# Side-chain swaps in a nanobody against a PTS IIA subunit

A phenylalanine, set in a loop just before a proline, is the landmark of the site examined here. The target is the IIA subunit of a glucose-subfamily phosphotransferase system (PTS) from Bacillaceae, and the binder is a nanobody. Every structure and effect described was computed, with outcomes judged from the predicted interface and nothing measured.

Target sequence: MFKLFQKKPKEERIFAPVRGQVVAIEEVPDPTFSEKMMGDGIAVKPTEGLLVAPFDGEVVQVFPTKHAIGLRGASGLELLIHIGLETVTLNGEGFETAVKAGDKVKKGDTLITFDLEWIQEKAADSITSIVVTNGEAVHLDKKTSLDAVPGETVVMTAQL

Starting nanobody: EVQLVESGGGLVEAGGSLRLSCVASGLTIRYFNMAWFRQVPGQEREFVSHISGRDGITYYADSVKGRFTISRDNAKNAMYLQMNELKPDDTAVYYCAARPRDLGYSEDERGYFFWGQGTQVTVSS

Predicted complex (target, then binder):
Amino acid sequence: MFKLFQKKPKEERIFAPVRGQVVAIEEVPDPTFSEKMMGDGIAVKPTEGLLVAPFDGEVVQVFPTKHAIGLRGASGLELLIHIGLETVTLNGEGFETAVKAGDKVKKGDTLITFDLEWIQEKAADSITSIVVTNGEAVHLDKKTSLDAVPGETVVMTAQL
Amino acid sequence: EVQLVESGGGLVEAGGSLRLSCVASGLTIRYFNMAWFRQVPGQEREFVSHISGRDGITYYADSVKGRFTISRDNAKNAMYLQMNELKPDDTAVYYCAARPRDLGYSEDERGYFFWGQGTQVTVSS
Repeated sequence: MFKLFQKKPKEERIFAPVRGQVVAIEEVPDPTFSEKMMGDGIAVKPTEGLLVAPFDGEVVQVFPTKHAIGLRGASGLELLIHIGLETVTLNGEGFETAVKAGDKVKKGDTLITFDLEWIQEKAADSITSIVVTNGEAVHLDKKTSLDAVPGETVVMTAQL
Repeated sequence: EVQLVESGGGLVEAGGSLRLSCVASGLTIRYFNMAWFRQVPGQEREFVSHISGRDGITYYADSVKGRFTISRDNAKNAMYLQMNELKPDDTAVYYCAARPRDLGYSEDERGYFFWGQGTQVTVSS
């Protein structure tokens, strides 16, 4: 049987993609995130410059300046992970990608490494937003006010 | 809640001019990169022009370069498209679109989060 005919799961766990303190998306000091204009989610105040896959899935897009990545999970859930604020202005300085669009990934795989100190110096903020971009029909259980271990700590569960 | 409302379309003779407006509510355009797309029935949406929310840098499709000028007025929460030297091939529904400015430049319609309902531009010969 082809993989395309398998039933999609109705629930998807989203693991922390970065180490740090998980906070409510409303705490992000940028209204495009804090007002959920791009979708519901959470944010992490990172303590190290490693971004890993939050679930098994596929890379939809690595943004040209490597500060953001779009992913799709097994359920069809689409996630945008945006490292920092105003980080597009760094023009890719301080970011390295390990993946490209179309790549299959497993939870915990390295996606992007970034220079956290550089971002904290040159960008507006290092706070990293994790938002569900196709979530109009998704119920999202979120866990905040905790310290996350990348690839191990569940931070959200989506019910499709 | 978020609305992008286009206006200024209509019927115009070839060689004429039109000015399209896009007024936003429910978002503040200075936090967004703004774009115009157009669509002829039965065809895919075509990129027309883009203006950066941060620095005002503009981009144009080759088919409109030198004839169209995109601009923005953050105080009025509005974006504009001045269309000069109009050709019958410019006939389309024109859409205003927005993406968060920190995601950068894109010509791909799938990279835009908010869309207007469109305004018809018809250029007669």

Residues are numbered sequentially along each chain, without an antibody numbering scheme. Each trial was compared with the parent sequence, meaning the best design up to that point. The starting nanobody could not be placed on the target with confidence.

## 1. Position 103

The trial changed leucine 103 to valine in the binder's CDR3, where the leucine had no assignable contacts. The swap was predicted to diminish binding and was dropped. The variant also lacked a reliable pose, so no structural reason could be given.

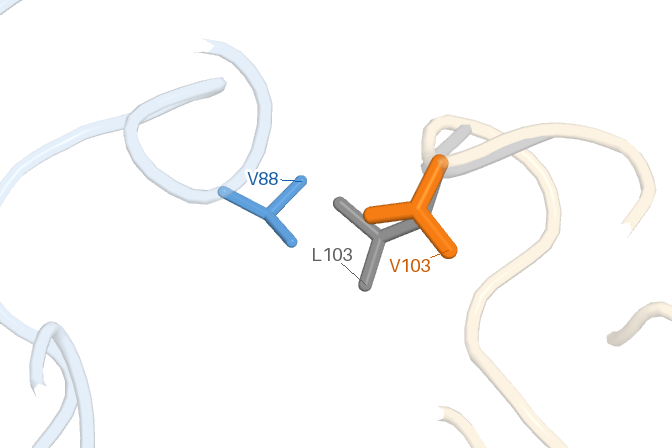
Leucine 103 to valine near target Val88, with the old binder overlaid on the new pose, the old side chain gray, the new one orange and target residues blue. Only one of the repeated predictions is pictured each time, with dashes for its possible hydrogen bonds; the description keeps to bonds found in a majority of the models.

## 2. Position 31

In CDR1, the swap was tyrosine 31 to asparagine, again at a residue with no known partner. It too was predicted to diminish binding, and the parent sequence stood. Placement remained uncertain, leaving the loss unexplained.

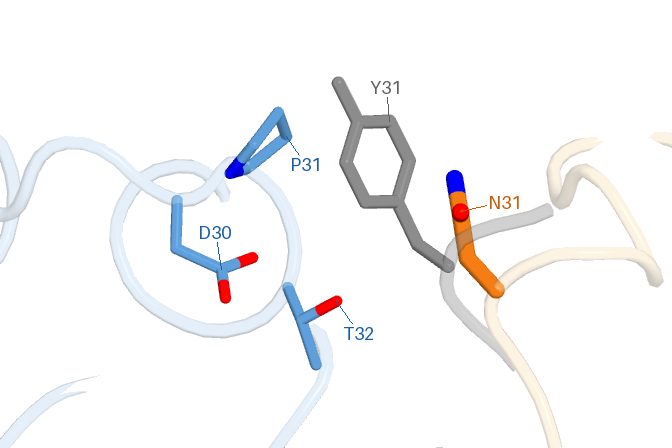
Tyrosine 31 to asparagine, with target Asp30, Pro31 and Thr32.

## 3. Position 100

Next came proline 100 to phenylalanine in CDR3, whose contacts were still undefined. Predicted binding diminished, and the proline stayed. Proline restricts the backbone, so its removal may have loosened the loop, but no dependable pose supported that idea.

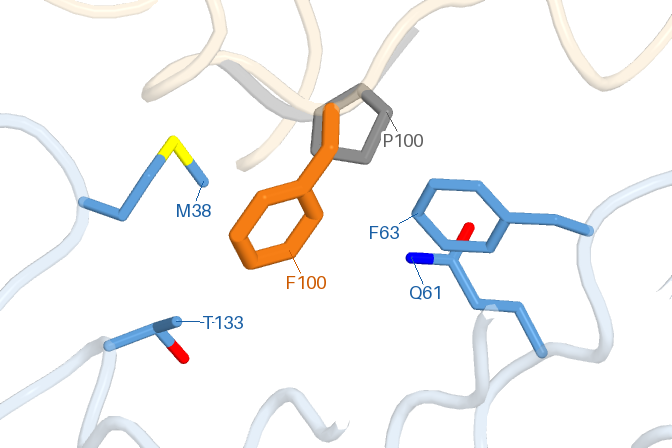
Proline 100 to phenylalanine, with the old binder overlaid on the new pose beside target Met38, Gln61, Phe63 and Thr133.

## 4. Positions 32 and 102

This trial combined phenylalanine 32 to leucine in CDR1 with aspartate 102 to glycine in CDR3. Neither original residue had an established contact. The pair was predicted to diminish binding and was discarded. The complex stayed unresolved, and the effects of the two swaps could not be separated.

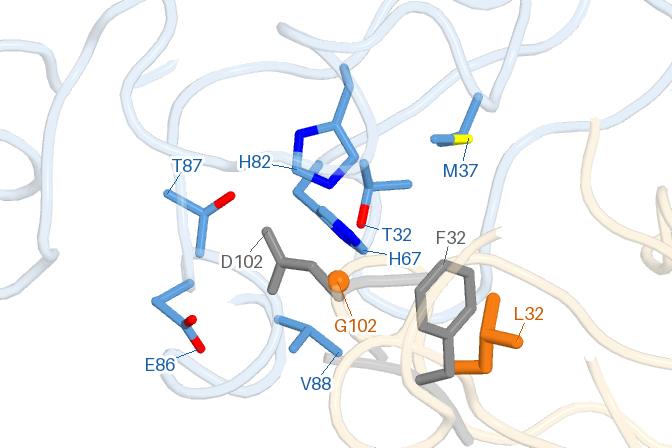
Phenylalanine 32 to leucine and aspartate 102 to glycine, with target residues including Met37, His67, His82 and Glu86.

## 5. Position 28

The swap was threonine 28 to aspartate in CDR1, with no contacts known for the threonine. It was predicted to boost binding greatly, and the variant became the parent sequence. The nanobody now had a credible pose, in which Asp28 just grazed target Met37. So slight a contact did not explain the gain, which may have arisen indirectly through loop shape or charge.

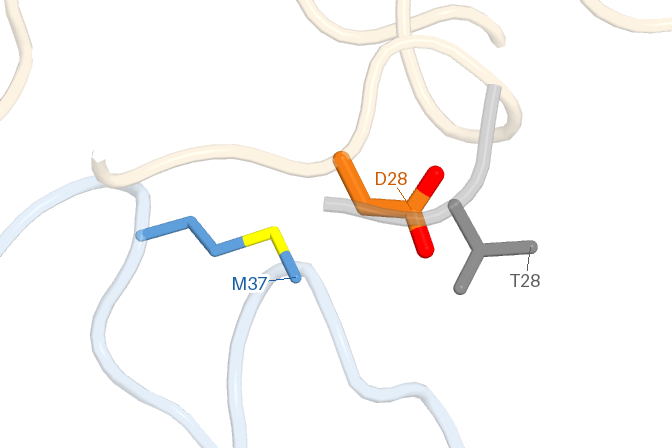
Threonine 28 to aspartate, with target Met37.

## 6. Position 99

CDR3 was edited from arginine 99 to glutamine. The arginine had rested against target Phe63. A boost in binding was predicted, and the swap was carried forward. Gln99 only brushed Phe63, while binder Arg54 in CDR2 gained a contact with target Thr89. A shorter, neutral side chain perhaps let the nanobody settle more favorably across the site.

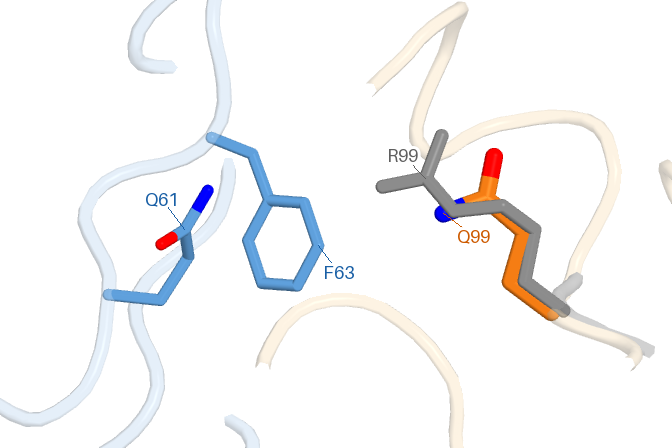
Arginine 99 to glutamine, with target Gln61 and Phe63.

## 7. Position 103

This trial changed leucine 103 to lysine. In the parent sequence, the leucine lay against target Phe63 and Leu80. The swap was predicted to diminish binding sharply and was rejected. The variant could no longer be positioned reliably, probably because a charged amine is costly to bury among hydrophobic side chains.

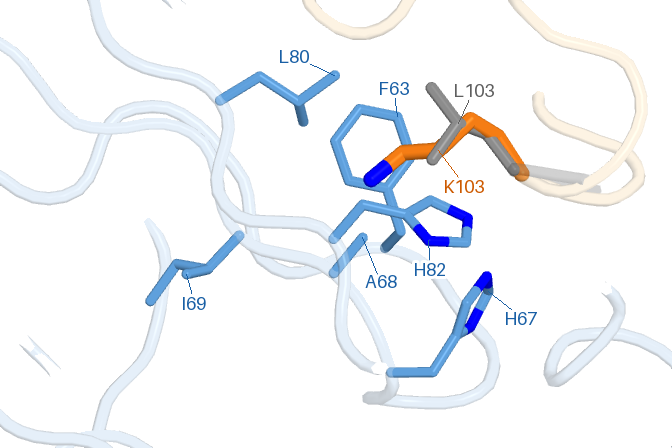
Leucine 103 to lysine, with the variant overlaid on the earlier pose among target residues including Phe63, Ala68, Leu80 and His82.

## 8. Position 104

The neighboring swap was glycine 104 to lysine, at a residue in faint contact with target Val88. Predicted binding was greatly diminished, and the glycine was retained. Again the pose became uncertain. The loop may have needed either the small size of glycine or its backbone freedom.

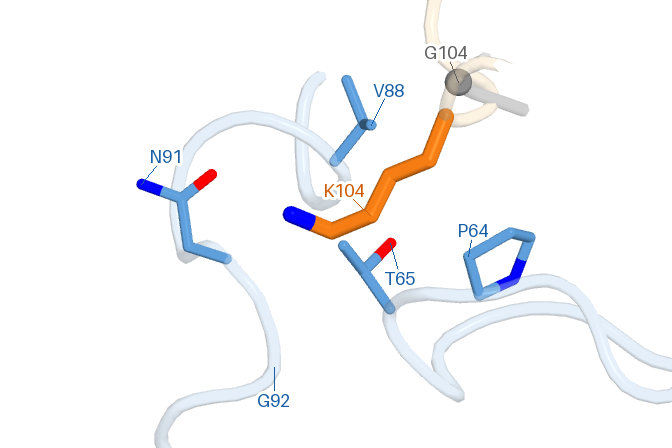
Glycine 104 to lysine, with the variant overlaid on the earlier pose near target residues including Pro64, Thr65 and Val88.

## 9. Position 102

Here the swap was aspartate 102 to lysine. The aspartate had lain against target His82, Glu86 and Val88, hydrogen bonding to the Glu86 backbone and, through its own backbone, to His67. The charge reversal was predicted to diminish binding severely and was not kept.

Lys102 preserved the His67 bond but turned toward target Asp30, Thr32 and Phe33, forming a salt bridge with Asp30. Binder Phe113 lost target Phe63, and binder Phe114 lost target Met38. The salt bridge apparently could not repay the lost packing and the departure of a carboxylate well suited to accepting backbone hydrogen bonds.

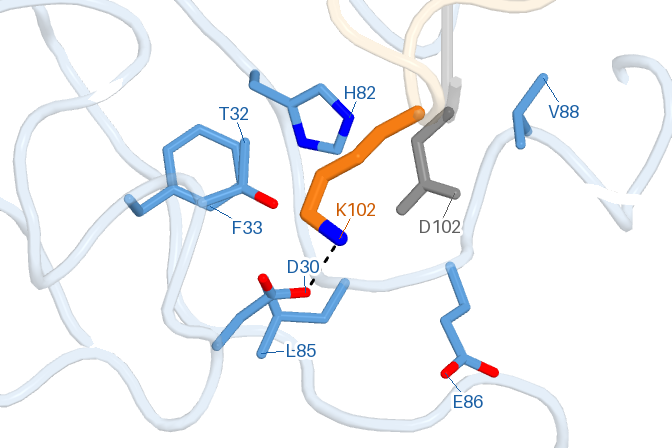
Aspartate 102 to lysine, with target residues including Asp30, Phe33, His82 and Glu86.

## 10. Positions 106 and 111

Two CDR3 swaps were paired, serine 106 to tyrosine and glycine 111 to threonine. The serine had skimmed target Gln61, and the glycine target Phe63. Together they were predicted to diminish binding substantially, leaving the parent sequence unchanged. Tyr106 found no stable partner, Thr111 pressed on Phe63, and binder Tyr105 gained packing on target Pro64. The loop may have shifted unfavorably, but this trial alone could not assign the loss to either swap.

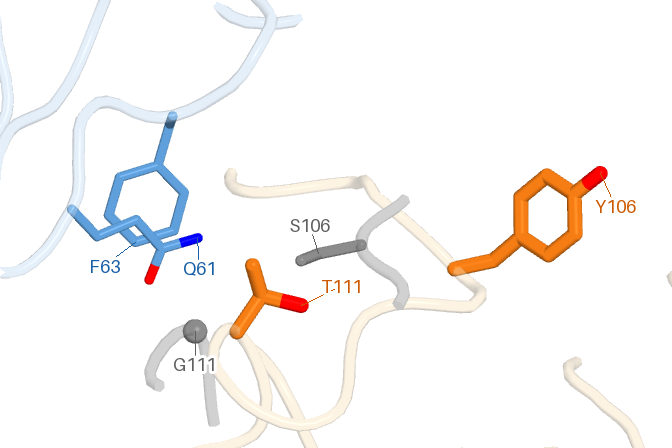
Serine 106 to tyrosine and glycine 111 to threonine, with target Gln61 and Phe63.

## 11. Positions 103 and 104

This trial joined leucine 103 to phenylalanine with glycine 104 to valine. The leucine had contacted target Phe63 and Leu80, and the glycine had grazed Val88. The combination was set aside, as it was predicted to diminish binding greatly. Phe103 kept the leucine's partners and added target Ala68 and His82, while Val104 met Pro64. However, binder Phe113 lost target Thr133. Extra bulk at either position may have displaced the rest of CDR3.

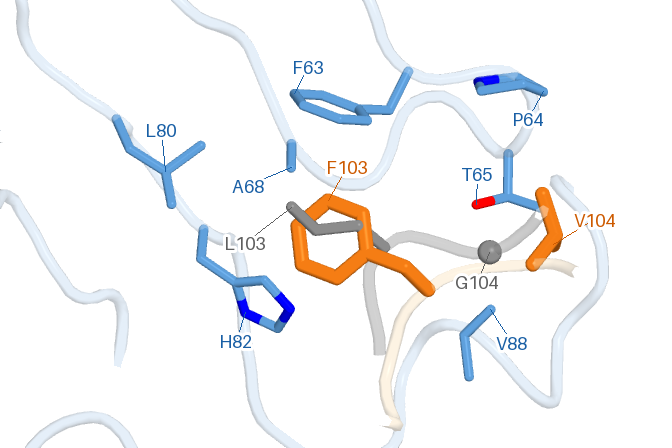
Leucine 103 to phenylalanine and glycine 104 to valine, with target residues including Phe63, Pro64, Leu80 and His82.

## 12. Position 111

The swap of glycine 111 to valine altered a residue lightly touching target Phe63. Binding was predicted to diminish steeply, so the glycine remained. Val111 packed against Phe63, as threonine had. Both branch close to the backbone and may have crowded the ring or strained the loop, which suggested that Thr111 contributed to the loss in trial 10.

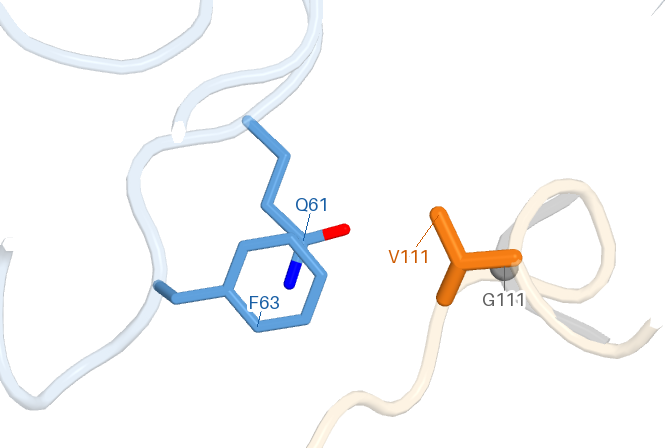
Glycine 111 to valine, with the old binder overlaid on the new pose beside target Gln61 and Phe63.

## 13. Position 111

The same light contact with Phe63 was probed by changing glycine 111 to glutamate. This was predicted to diminish binding, though less than valine had, and was dropped. Glu111 hydrogen bonded to target Gln61 and lay against Gln61, Phe63 and Pro64. Those contacts may have softened the penalty, but the position seemed best suited to having no side chain.

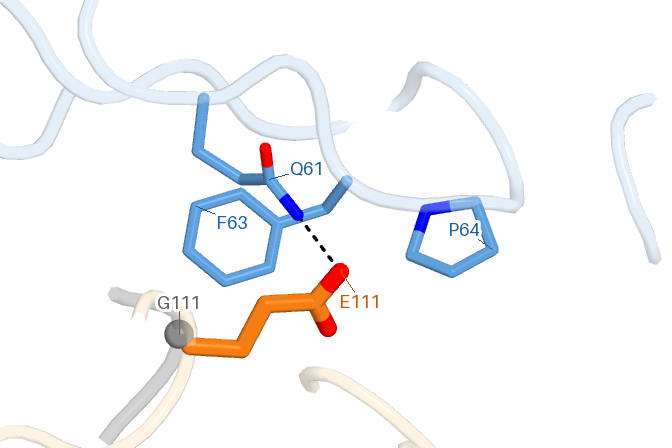
Glycine 111 to glutamate, with target Gln61, Phe63 and Pro64.

## 14. Positions 31 and 106

This trial paired tyrosine 31 to serine with serine 106 to tyrosine. The old residues had only brushed target Thr32 and Gln61, respectively. The pair was predicted to boost binding and became the parent sequence.

Ser31 remained marginal at Thr32. Tyr106 now spread over target Gln61, Phe63 and Pro64, and the backbone of binder Arg110 gained a hydrogen bond to Gln61. Aromatic rings pack well against phenylalanine and proline, and keeping Gly111 may have permitted a fit absent in trial 10. Neither swap was tested alone, so the credit belonged to the pair.

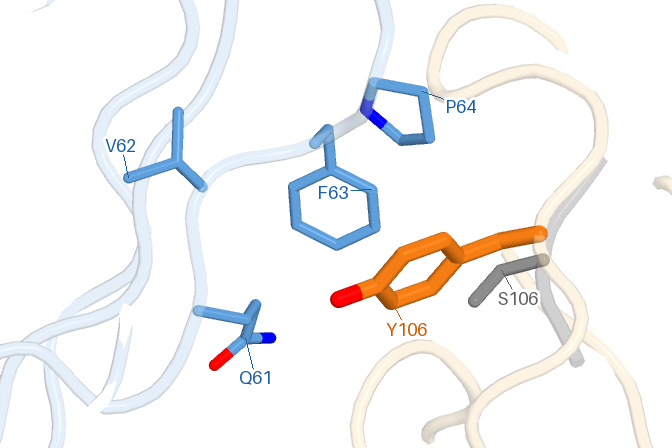
Serine 106 to tyrosine, with target Gln61, Val62, Phe63 and Pro64.

## 15. Positions 32 and 101

The swaps were phenylalanine 32 to leucine and arginine 101 to threonine. The phenylalanine had leaned on target Met37, while the arginine was at the fringe of Val88. With predicted binding diminished, neither was adopted. Leu32 held no lasting target contact, and Thr101 still grazed Val88. Losing the ring against methionine was a plausible cause, although the swap at 101 could also have contributed.

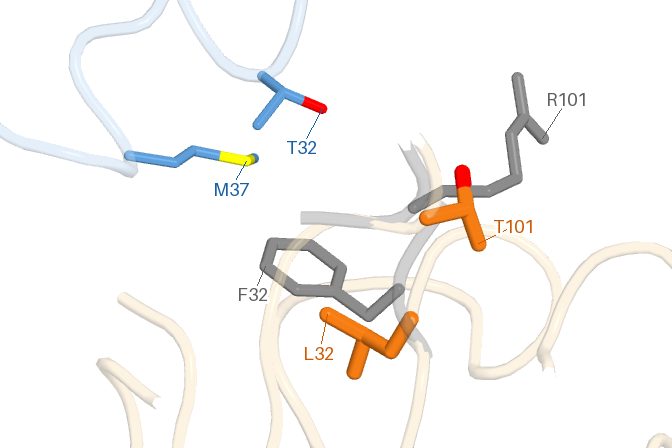
Phenylalanine 32 to leucine and arginine 101 to threonine, with target Thr32 and Met37.

## 16. Position 105

In CDR3, the swap was tyrosine 105 to serine, at a residue making only glancing contact with target Pro64. It was predicted to diminish binding markedly, and the parent sequence stood. Ser105 moved against target Phe63 and Pro64, and binder Arg110 hydrogen bonded to the target Val60 backbone. Binder Tyr106, however, lost its packing on Gln61, Phe63 and Pro64. Tyr105 therefore seemed to support the loop shape that presented its neighbor.

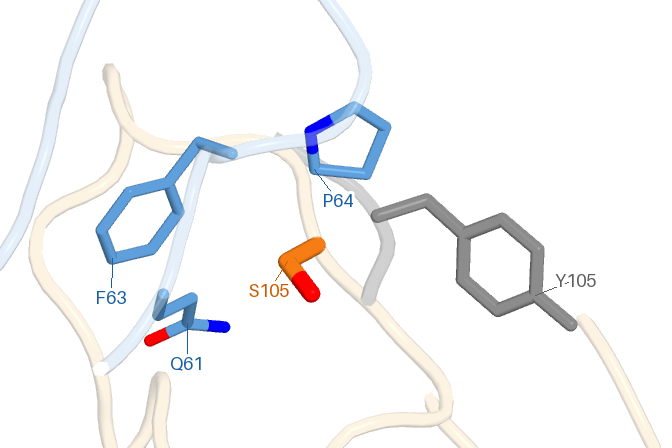
Tyrosine 105 to serine, with target Gln61, Phe63 and Pro64.

## The resulting design and what the target favored

The best design came from trial 14 and carried threonine 28 to aspartate, tyrosine 31 to serine, arginine 99 to glutamine and serine 106 to tyrosine. Its interface was modelled with confidence, and its predicted binding far exceeded that of the start.

Final nanobody: EVQLVESGGGLVEAGGSLRLSCVASGLDIRSFNMAWFRQVPGQEREFVSHISGRDGITYYADSVKGRFTISRDNAKNAMYLQMNELKPDDTAVYYCAAQPRDLGYYEDERGYFFWGQGTQVTVSS

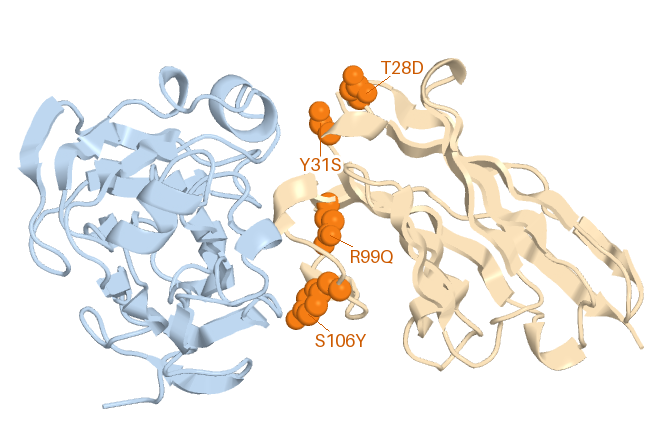
The whole final complex, with the target pale blue, the binder pale orange and side chains that differ from the start as orange spheres.

The predictions favored a CDR3 that surrounded target Phe63 with hydrophobic and aromatic side chains. Binder Leu103 met Phe63 and Leu80, Tyr106 covered Gln61, Phe63 and Pro64, and Phe113 spanned Met38, Phe63 and Thr133. The preferred polar anchor was a short acid, binder Asp102, hydrogen bonded to target His67, His82 and the backbone of Glu86, Thr87 and Val88.

Around this core, binder Pro100 lay on target Thr32 and Met38, Phe114 on Met38, Phe32 on Met37 and Arg54 on Thr89. Binder Arg110 rested on target Val60 and bonded through its backbone to Gln61.

The predictions also favored residues with little direct contact: aspartate at binder position 28, glutamine over arginine at 99, tyrosine at 105 and glycine at 104 and 111. They disfavored lysine at 102, 103 or 104, added bulk at the 103–104 pair, and extra contacts gained at the expense of the existing CDR3 packing.